The target is muconolactone delta-isomerase.

Target sequence: MEYLTDLVTTVPEGTSPTRVDELRAAEKIRAVELAKAGHLVRLWRPPLDPGEWRSIGLFRANDEAELHEILASLPLHIWMKVTITPLTPHPNDPEYRALQAGGHLQV

Starting minibinder: NEEIELVEEYISILRKSIKSLIEEGEQNGTMKNPKYKKELAFLLKMFREAVKKLIKLLKEEAEKQ

Folding the sequences together gives this model.
Amino acid sequence: MEYLTDLVTTVPEGTSPTRVDELRAAEKIRAVELAKAGHLVRLWRPPLDPGEWRSIGLFRANDEAELHEILASLPLHIWMKVTITPLTPHPNDPEYRALQAGGHLQV
Amino acid sequence: NEEIELVEEYISILRKSIKSLIEEGEQNGTMKNPKYKKELAFLLKMFREAVKKLIKLLKEEAEKQ
């Protein structure tokens, strides 16, 4: 099942820039691992106000419990507030229509 | 093994960040602060999980020999 996530990061006051850089580097590696495992599908940056740290991610997991475990495995998760929207295919989704059309549909 | 190398690099970064956080807590006198304790516990948990993954991968690699 696919999930749209809104990932807002807020660094606690007094955190050294070195630690921020270290956790960013660790997150980059964890993101590669999650992509290889088929869990992280897409990651985008929405329009942001100055100073905002936020990403939009498309994740795949068997259920929300697995999704929460995946999100908790991100090094930056301790600084994140995550909003999760479960998604089902829309009939007019080009990817969904392409999969259905592969069987040669007759109208 | 590329997967082993990625996990080793990840562990190395986490170890550095844990050390940095401990040093910050000692220097700033924040070792009893609930936010510091939560952050340290989180990093330690991540480190333990990464080490477990590395051990599993090394055992799998040895079994292929």

All structures and binding effects here were computed rather than measured, so they may be mistaken.

## Glu9 to serine

The first variant, E9S, came out far behind the starting design in the prediction. On the binder's first helix, Glu9 had rested against the target's Ile29, which serine only grazed. Glutamate has a nonpolar stem beneath its charged tip, and losing that stem may have mattered. Binder Ser20 also lost contact with target Arg19.

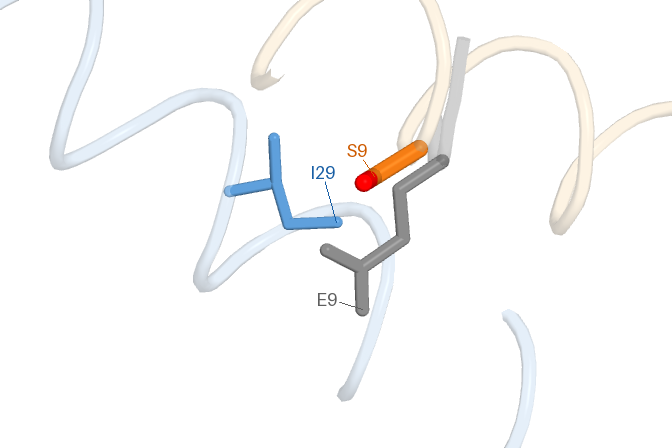
E9S beside target Ile29, with the old side chain in gray, the new one in orange and the target in blue. In every panel, a dashed line is a polar contact in that particular model; some don't hold up in repeat predictions, and the text doesn't count them.

## Tyr10 to alanine

With Y10A, predicted affinity was much lower. The binder's Tyr10 had lain against target Ala26, Ile29 and Pro75, a nonpolar patch well suited to an aromatic ring. The variant could not be placed on the target reliably, suggesting that the ring helped anchor the complex.

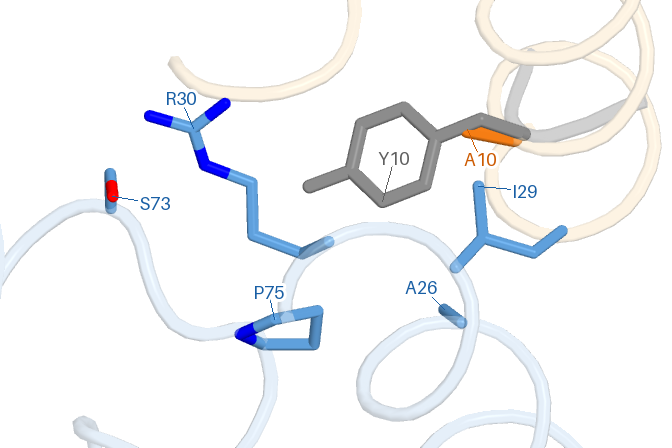
Y10A laid onto the earlier design's pose, with target Ala26, Ile29, Arg30, Ser73 and Pro75.

## Met46 to leucine

M46L, on the binder's second helix, was predicted to bind more tightly. Methionine had touched target Ser73, Leu74 and Pro75, whereas leucine kept Ser73 and Pro75 but no longer reached Leu74. The contacts alone did not explain the gain, though a less flexible side chain may give up less freedom on binding. This variant became the baseline.

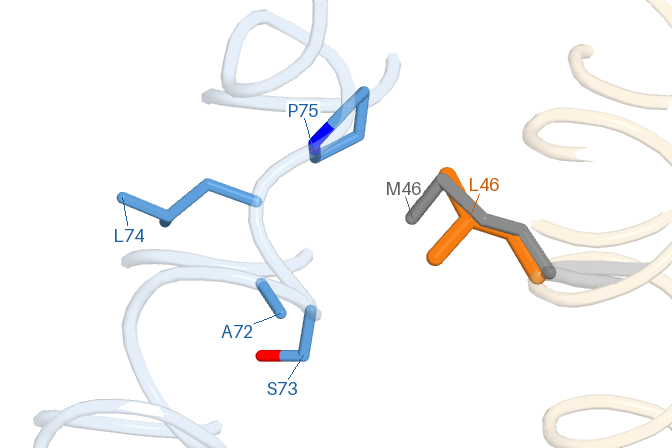
M46L next to target Ala72, Ser73, Leu74 and Pro75.

## Tyr10 to lysine

The predicted effect of Y10K was negative. Binder Tyr10 had been touching target Ala26, Ile29, Arg30 and Pro75, and lysine retained only Ile29. It formed a salt bridge with target Glu33, but also brought its positive charge near Arg30. The ion pair apparently could not replace the ring's broad packing.

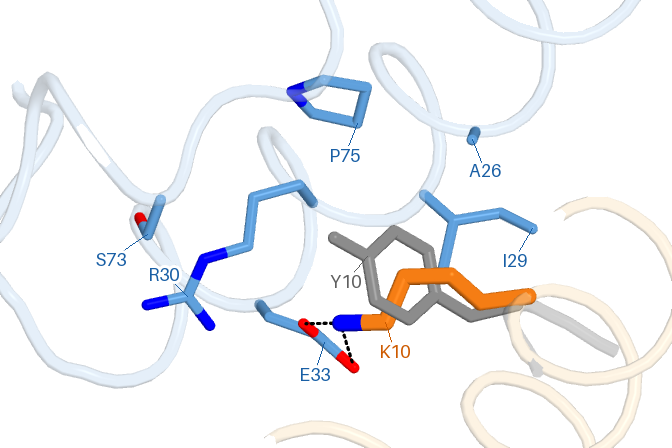
Y10K among target Ala26, Ile29, Arg30, Glu33, Ser73 and Pro75.

## Lys53 to arginine

K53R came out ahead in the prediction. On the second helix, binder Lys53 had formed a salt bridge with target Glu33 while sitting near the like-charged Arg30. Arginine preserved both relationships and also packed against Arg30. Arginines can stack their flat guanidinium groups despite sharing a charge, which may explain the benefit.

Elsewhere, binder Leu6 reached target Lys36, and binder Ser20 traded packing against target Arg19 for a hydrogen bond. Binder Glu39 lost its polar links to target Arg19 and Trp79. The baseline now carried M46L and K53R.

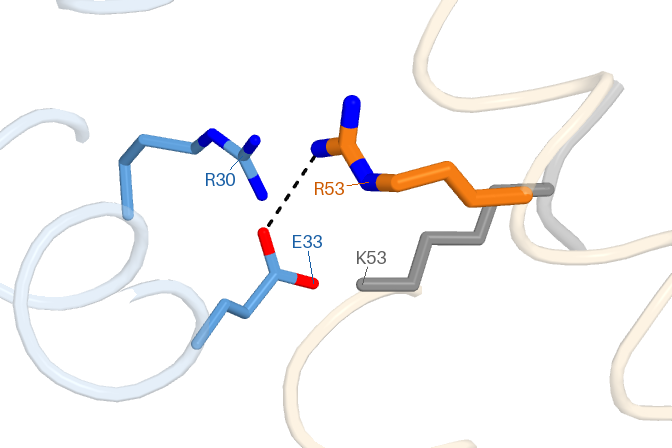
K53R with target Arg30 and Glu33.

## Lys52 to alanine

K52A left predicted affinity essentially unchanged. Although next to binder Arg53 in sequence, neither Lys52 nor its replacement made lasting contact with the target. Consecutive residues in a helix point about 100 degrees apart, so neighbors can have very different roles. The edit was not kept.

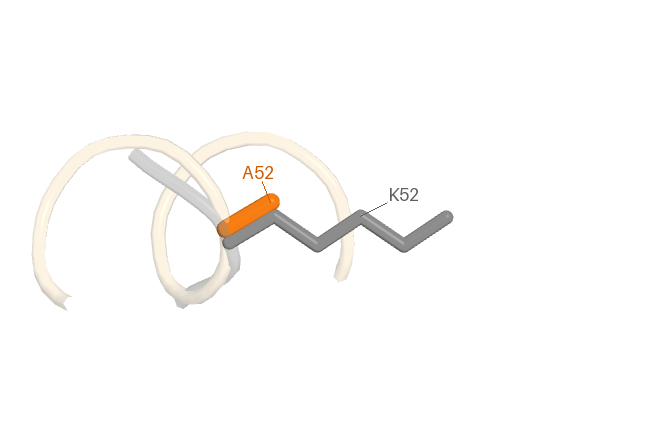
K52A, with no target residue close enough to show.

## Lys56 to arginine

K56R ran about level with the baseline in the prediction and was set aside. The same substitution had helped at binder position 53, but at 56 neither side chain consistently engaged the target. Arginine presumably had no partner to work with.

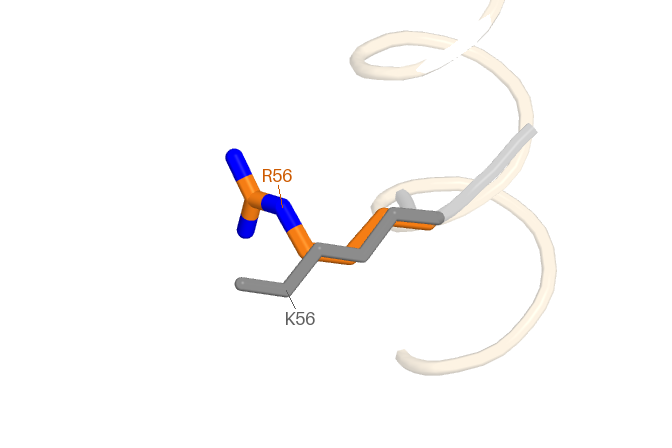
K56R, with no target residue near enough to be drawn.

## Tyr10 to lysine with Arg53 present

Y10K, made on the current baseline, was predicted to bind more weakly. Here binder Tyr10 supplemented its packing with a hydrogen bond to the backbone of target Ser73. Lysine lost that bond and again touched Ile29, paired with Glu33 and sat close to Arg30. Binder Arg53 also stopped packing against target Arg30, so the disruption may have extended to the second helix.

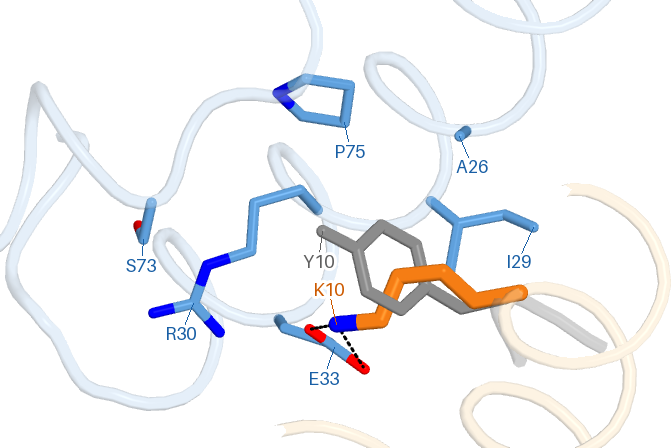
Y10K in the Arg53 design, with target Ala26, Ile29, Arg30, Glu33, Ser73 and Pro75.

## Glu9 to lysine

The predicted effect of E9K was neutral. Despite reversing the charge, lysine leaned on target Ile29 as glutamate had. Set beside the serine variant, made on an earlier baseline, this suggested that binder position 9 needed length more than a particular charge. Glu9 stayed.

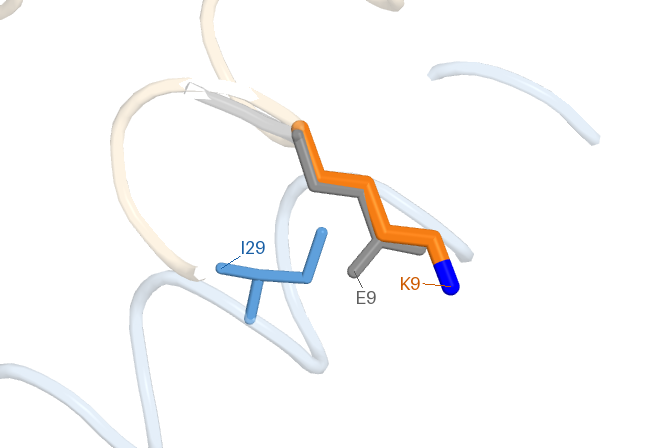
E9K against target Ile29.

## Tyr10 to alanine with Leu46 and Arg53 present

Y10A fell behind the current baseline in the prediction. Alanine still touched target Ile29, but gave up Ala26, Arg30, Pro75 and the hydrogen bond to the Ser73 backbone. The penalty was smaller than in the starting design, perhaps because the edited second helix helped hold the binder in place.

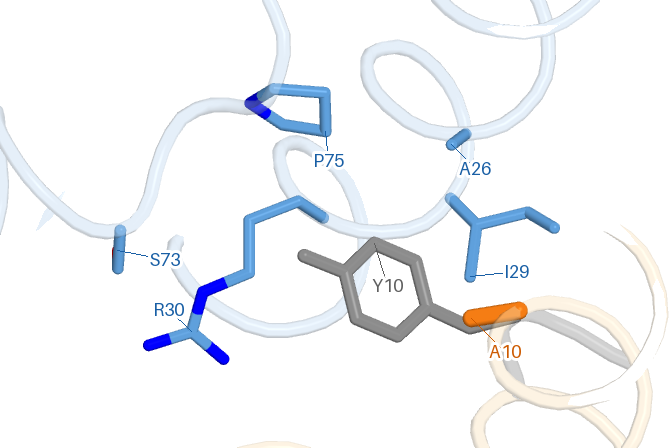
Y10A in the Leu46 and Arg53 design, with target Ala26, Ile29, Arg30, Ser73 and Pro75.

## Asn28 to glutamine

N28Q made no appreciable difference to predicted binding. The edit lengthened an amide side chain on the binder's first helix by one carbon, but neither version held a contact with the target. The baseline kept Asn28.

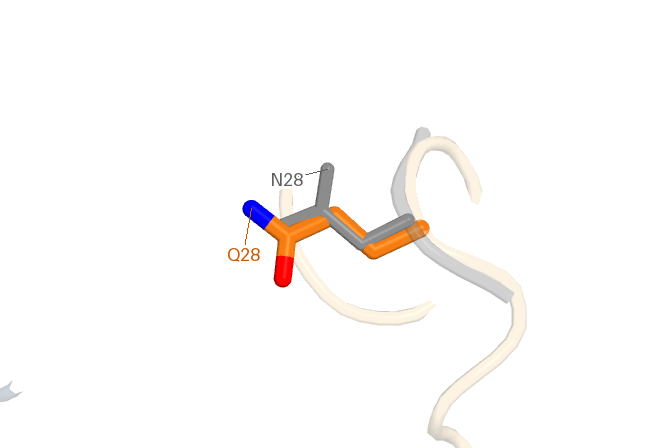
N28Q, with no target residue within drawing range.

## Val7 to tyrosine

Predicted affinity was lower with V7Y. Binder Val7 had only brushed target Glu33, while tyrosine packed against it and hydrogen-bonded to Arg30. Binder Glu24 and Glu39 gained polar contacts too.

There were losses, however: binder Arg53 no longer packed on target Arg30, binder Ser20 lost its bond to target Arg19, and binder Glu39 left target Ile78. The bulky ring may have competed with Arg53 for the same patch, with the new contacts failing to compensate.

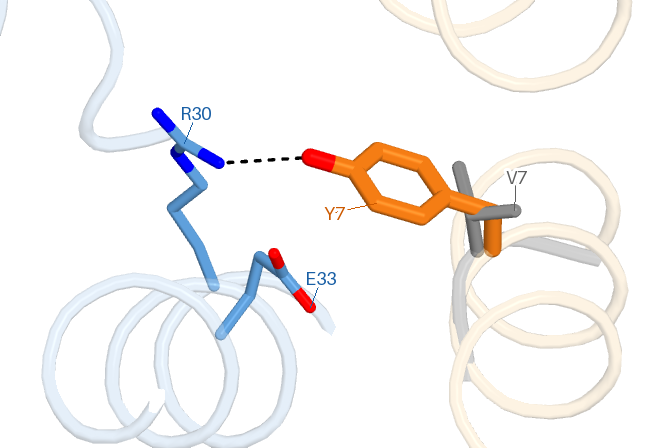
V7Y near target Arg30 and Glu33.

## Leu6 to alanine

L6A was about even with the baseline in the prediction. Binder Leu6 had covered target Ile29, Val32 and Lys36, whereas alanine scarcely reached Ile29. The salt bridge from binder Glu2 to target Lys36 disappeared as well. New packing of binder Phe42 on target His77, and binder Leu43 on target Leu23, may have offset these losses. Leu6 was retained.

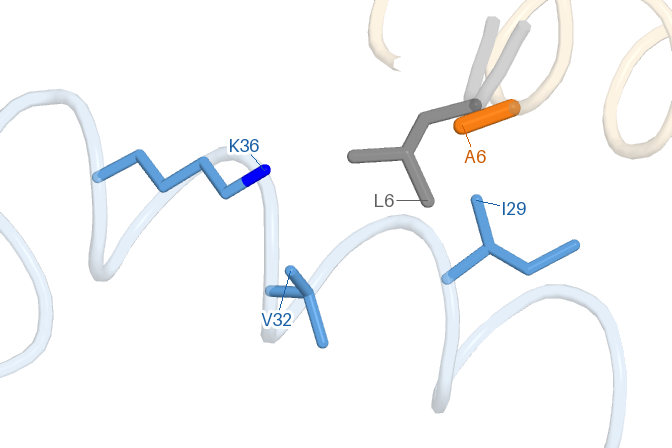
L6A facing target Ile29, Val32 and Lys36.

## Ser17 to tyrosine

With S17Y, predicted affinity stayed roughly where it was. Binder Ser17 had touched target Glu22 and hydrogen-bonded to it, while the larger tyrosine lay against target Arg19 and Leu23 instead. This looked like an even trade of a polar contact for packing, and the edit was not adopted.

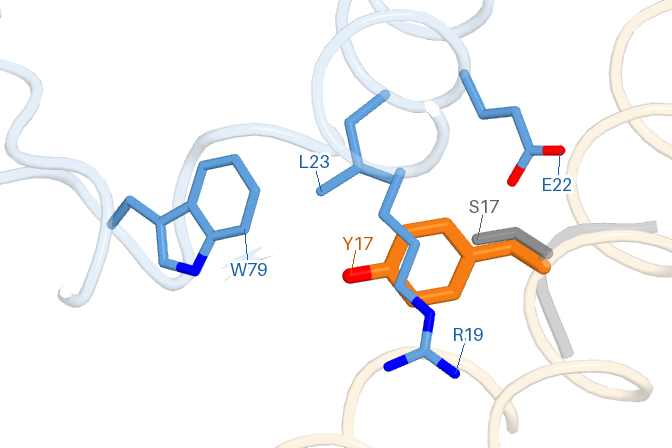
S17Y with target Arg19, Glu22, Leu23 and Trp79.

## Leu21 to glutamine

L21Q neither raised nor lowered predicted affinity to any clear degree. Glutamine preserved binder Leu21's packing against target Arg19 and added a hydrogen bond to it. Such a bond replaces bonds to water, which may be why it brought no net benefit. The baseline was unchanged.

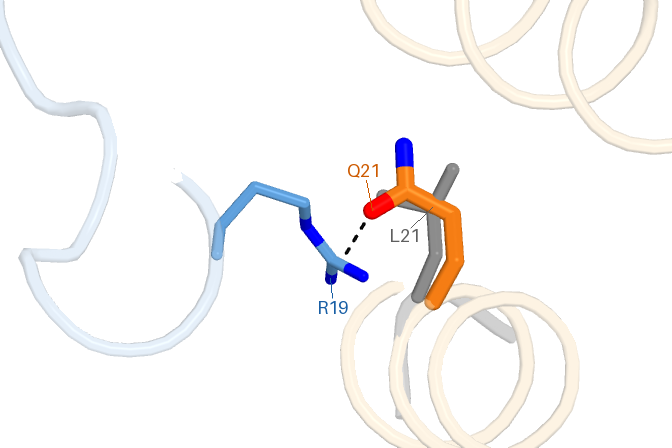
L21Q alongside target Arg19.

## Ser20 to aspartate

S20D was predicted to bind about as tightly as the baseline. Binder Ser20's hydrogen bond to target Arg19 was lost, and aspartate placed a negative charge near target Glu22. Meanwhile, binder Glu39 regained its links to target Arg19 and Trp79, possibly balancing the cost. Ser20 remained.

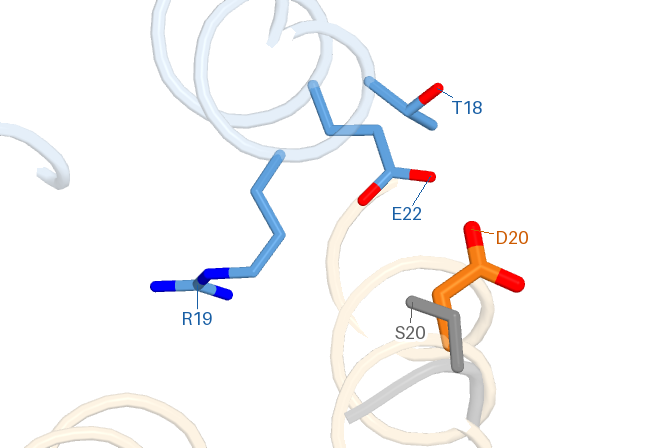
S20D near target Thr18, Arg19 and Glu22.

## Glu2 to alanine

The predicted effect of E2A was negligible. Binder Glu2 had formed a salt bridge with target Lys36, which alanine hardly reached. An ion pair at the tip of a helix is often exposed to water, and this one seemed to contribute little. The edit was not carried forward.

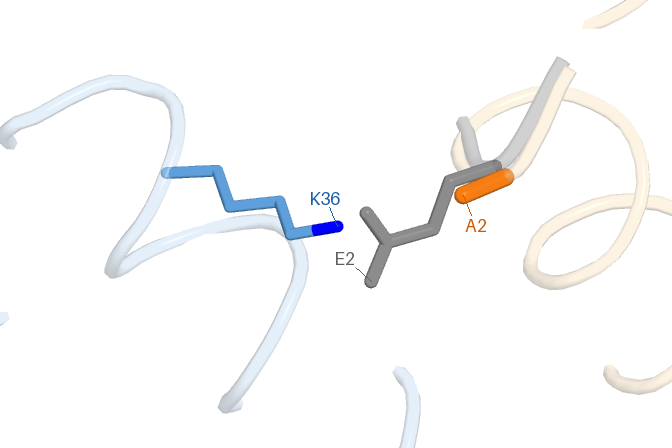
E2A opposite target Lys36.

## The final design

The best design overall carried M46L and K53R. It came out far ahead of the start in the prediction, with a confidently modelled interface.

Final sequence: NEEIELVEEYISILRKSIKSLIEEGEQNGTMKNPKYKKELAFLLKLFREAVKRLIKLLKEEAEKQ

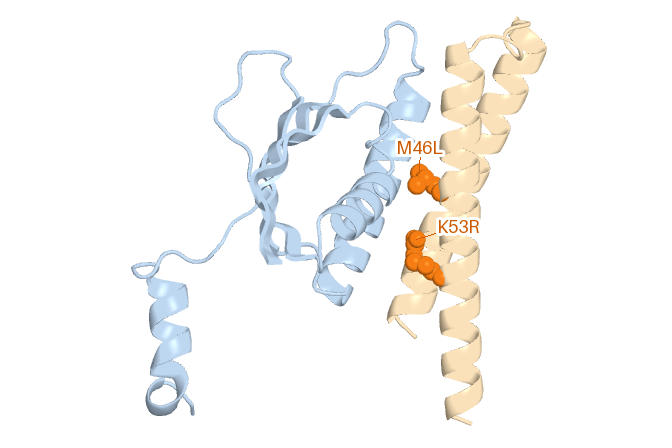
The final complex, with the target in pale blue, the binder in pale orange and the side chains that differ from the start as orange spheres.

## What this target wants

On the binder's first helix, the predictions favored tyrosine at position 10, spanning target Ala26, Ile29, Arg30 and Pro75 and bonding to the Ser73 backbone. Position 9 appeared to need a long side chain against target Ile29, with either charge tolerated.

On the second helix, they favored leucine at 46 against target Ser73 and Pro75, and arginine at 53, paired with target Glu33 and packed on Arg30. Binder Ile13 and Phe42 added nonpolar contacts around target Ala26 and Pro75, respectively, but their importance went untested.

Binder positions 2, 6, 17, 20 and 21 tolerated the substitutions tried despite touching the target, as did the noncontacting positions 28, 52 and 56. The predictions argued against shortening position 9 to serine, replacing the ring at 10 with alanine or lysine, and putting a bulky tyrosine at 7, where it may crowd the binder's Arg53 away from the target's Arg30.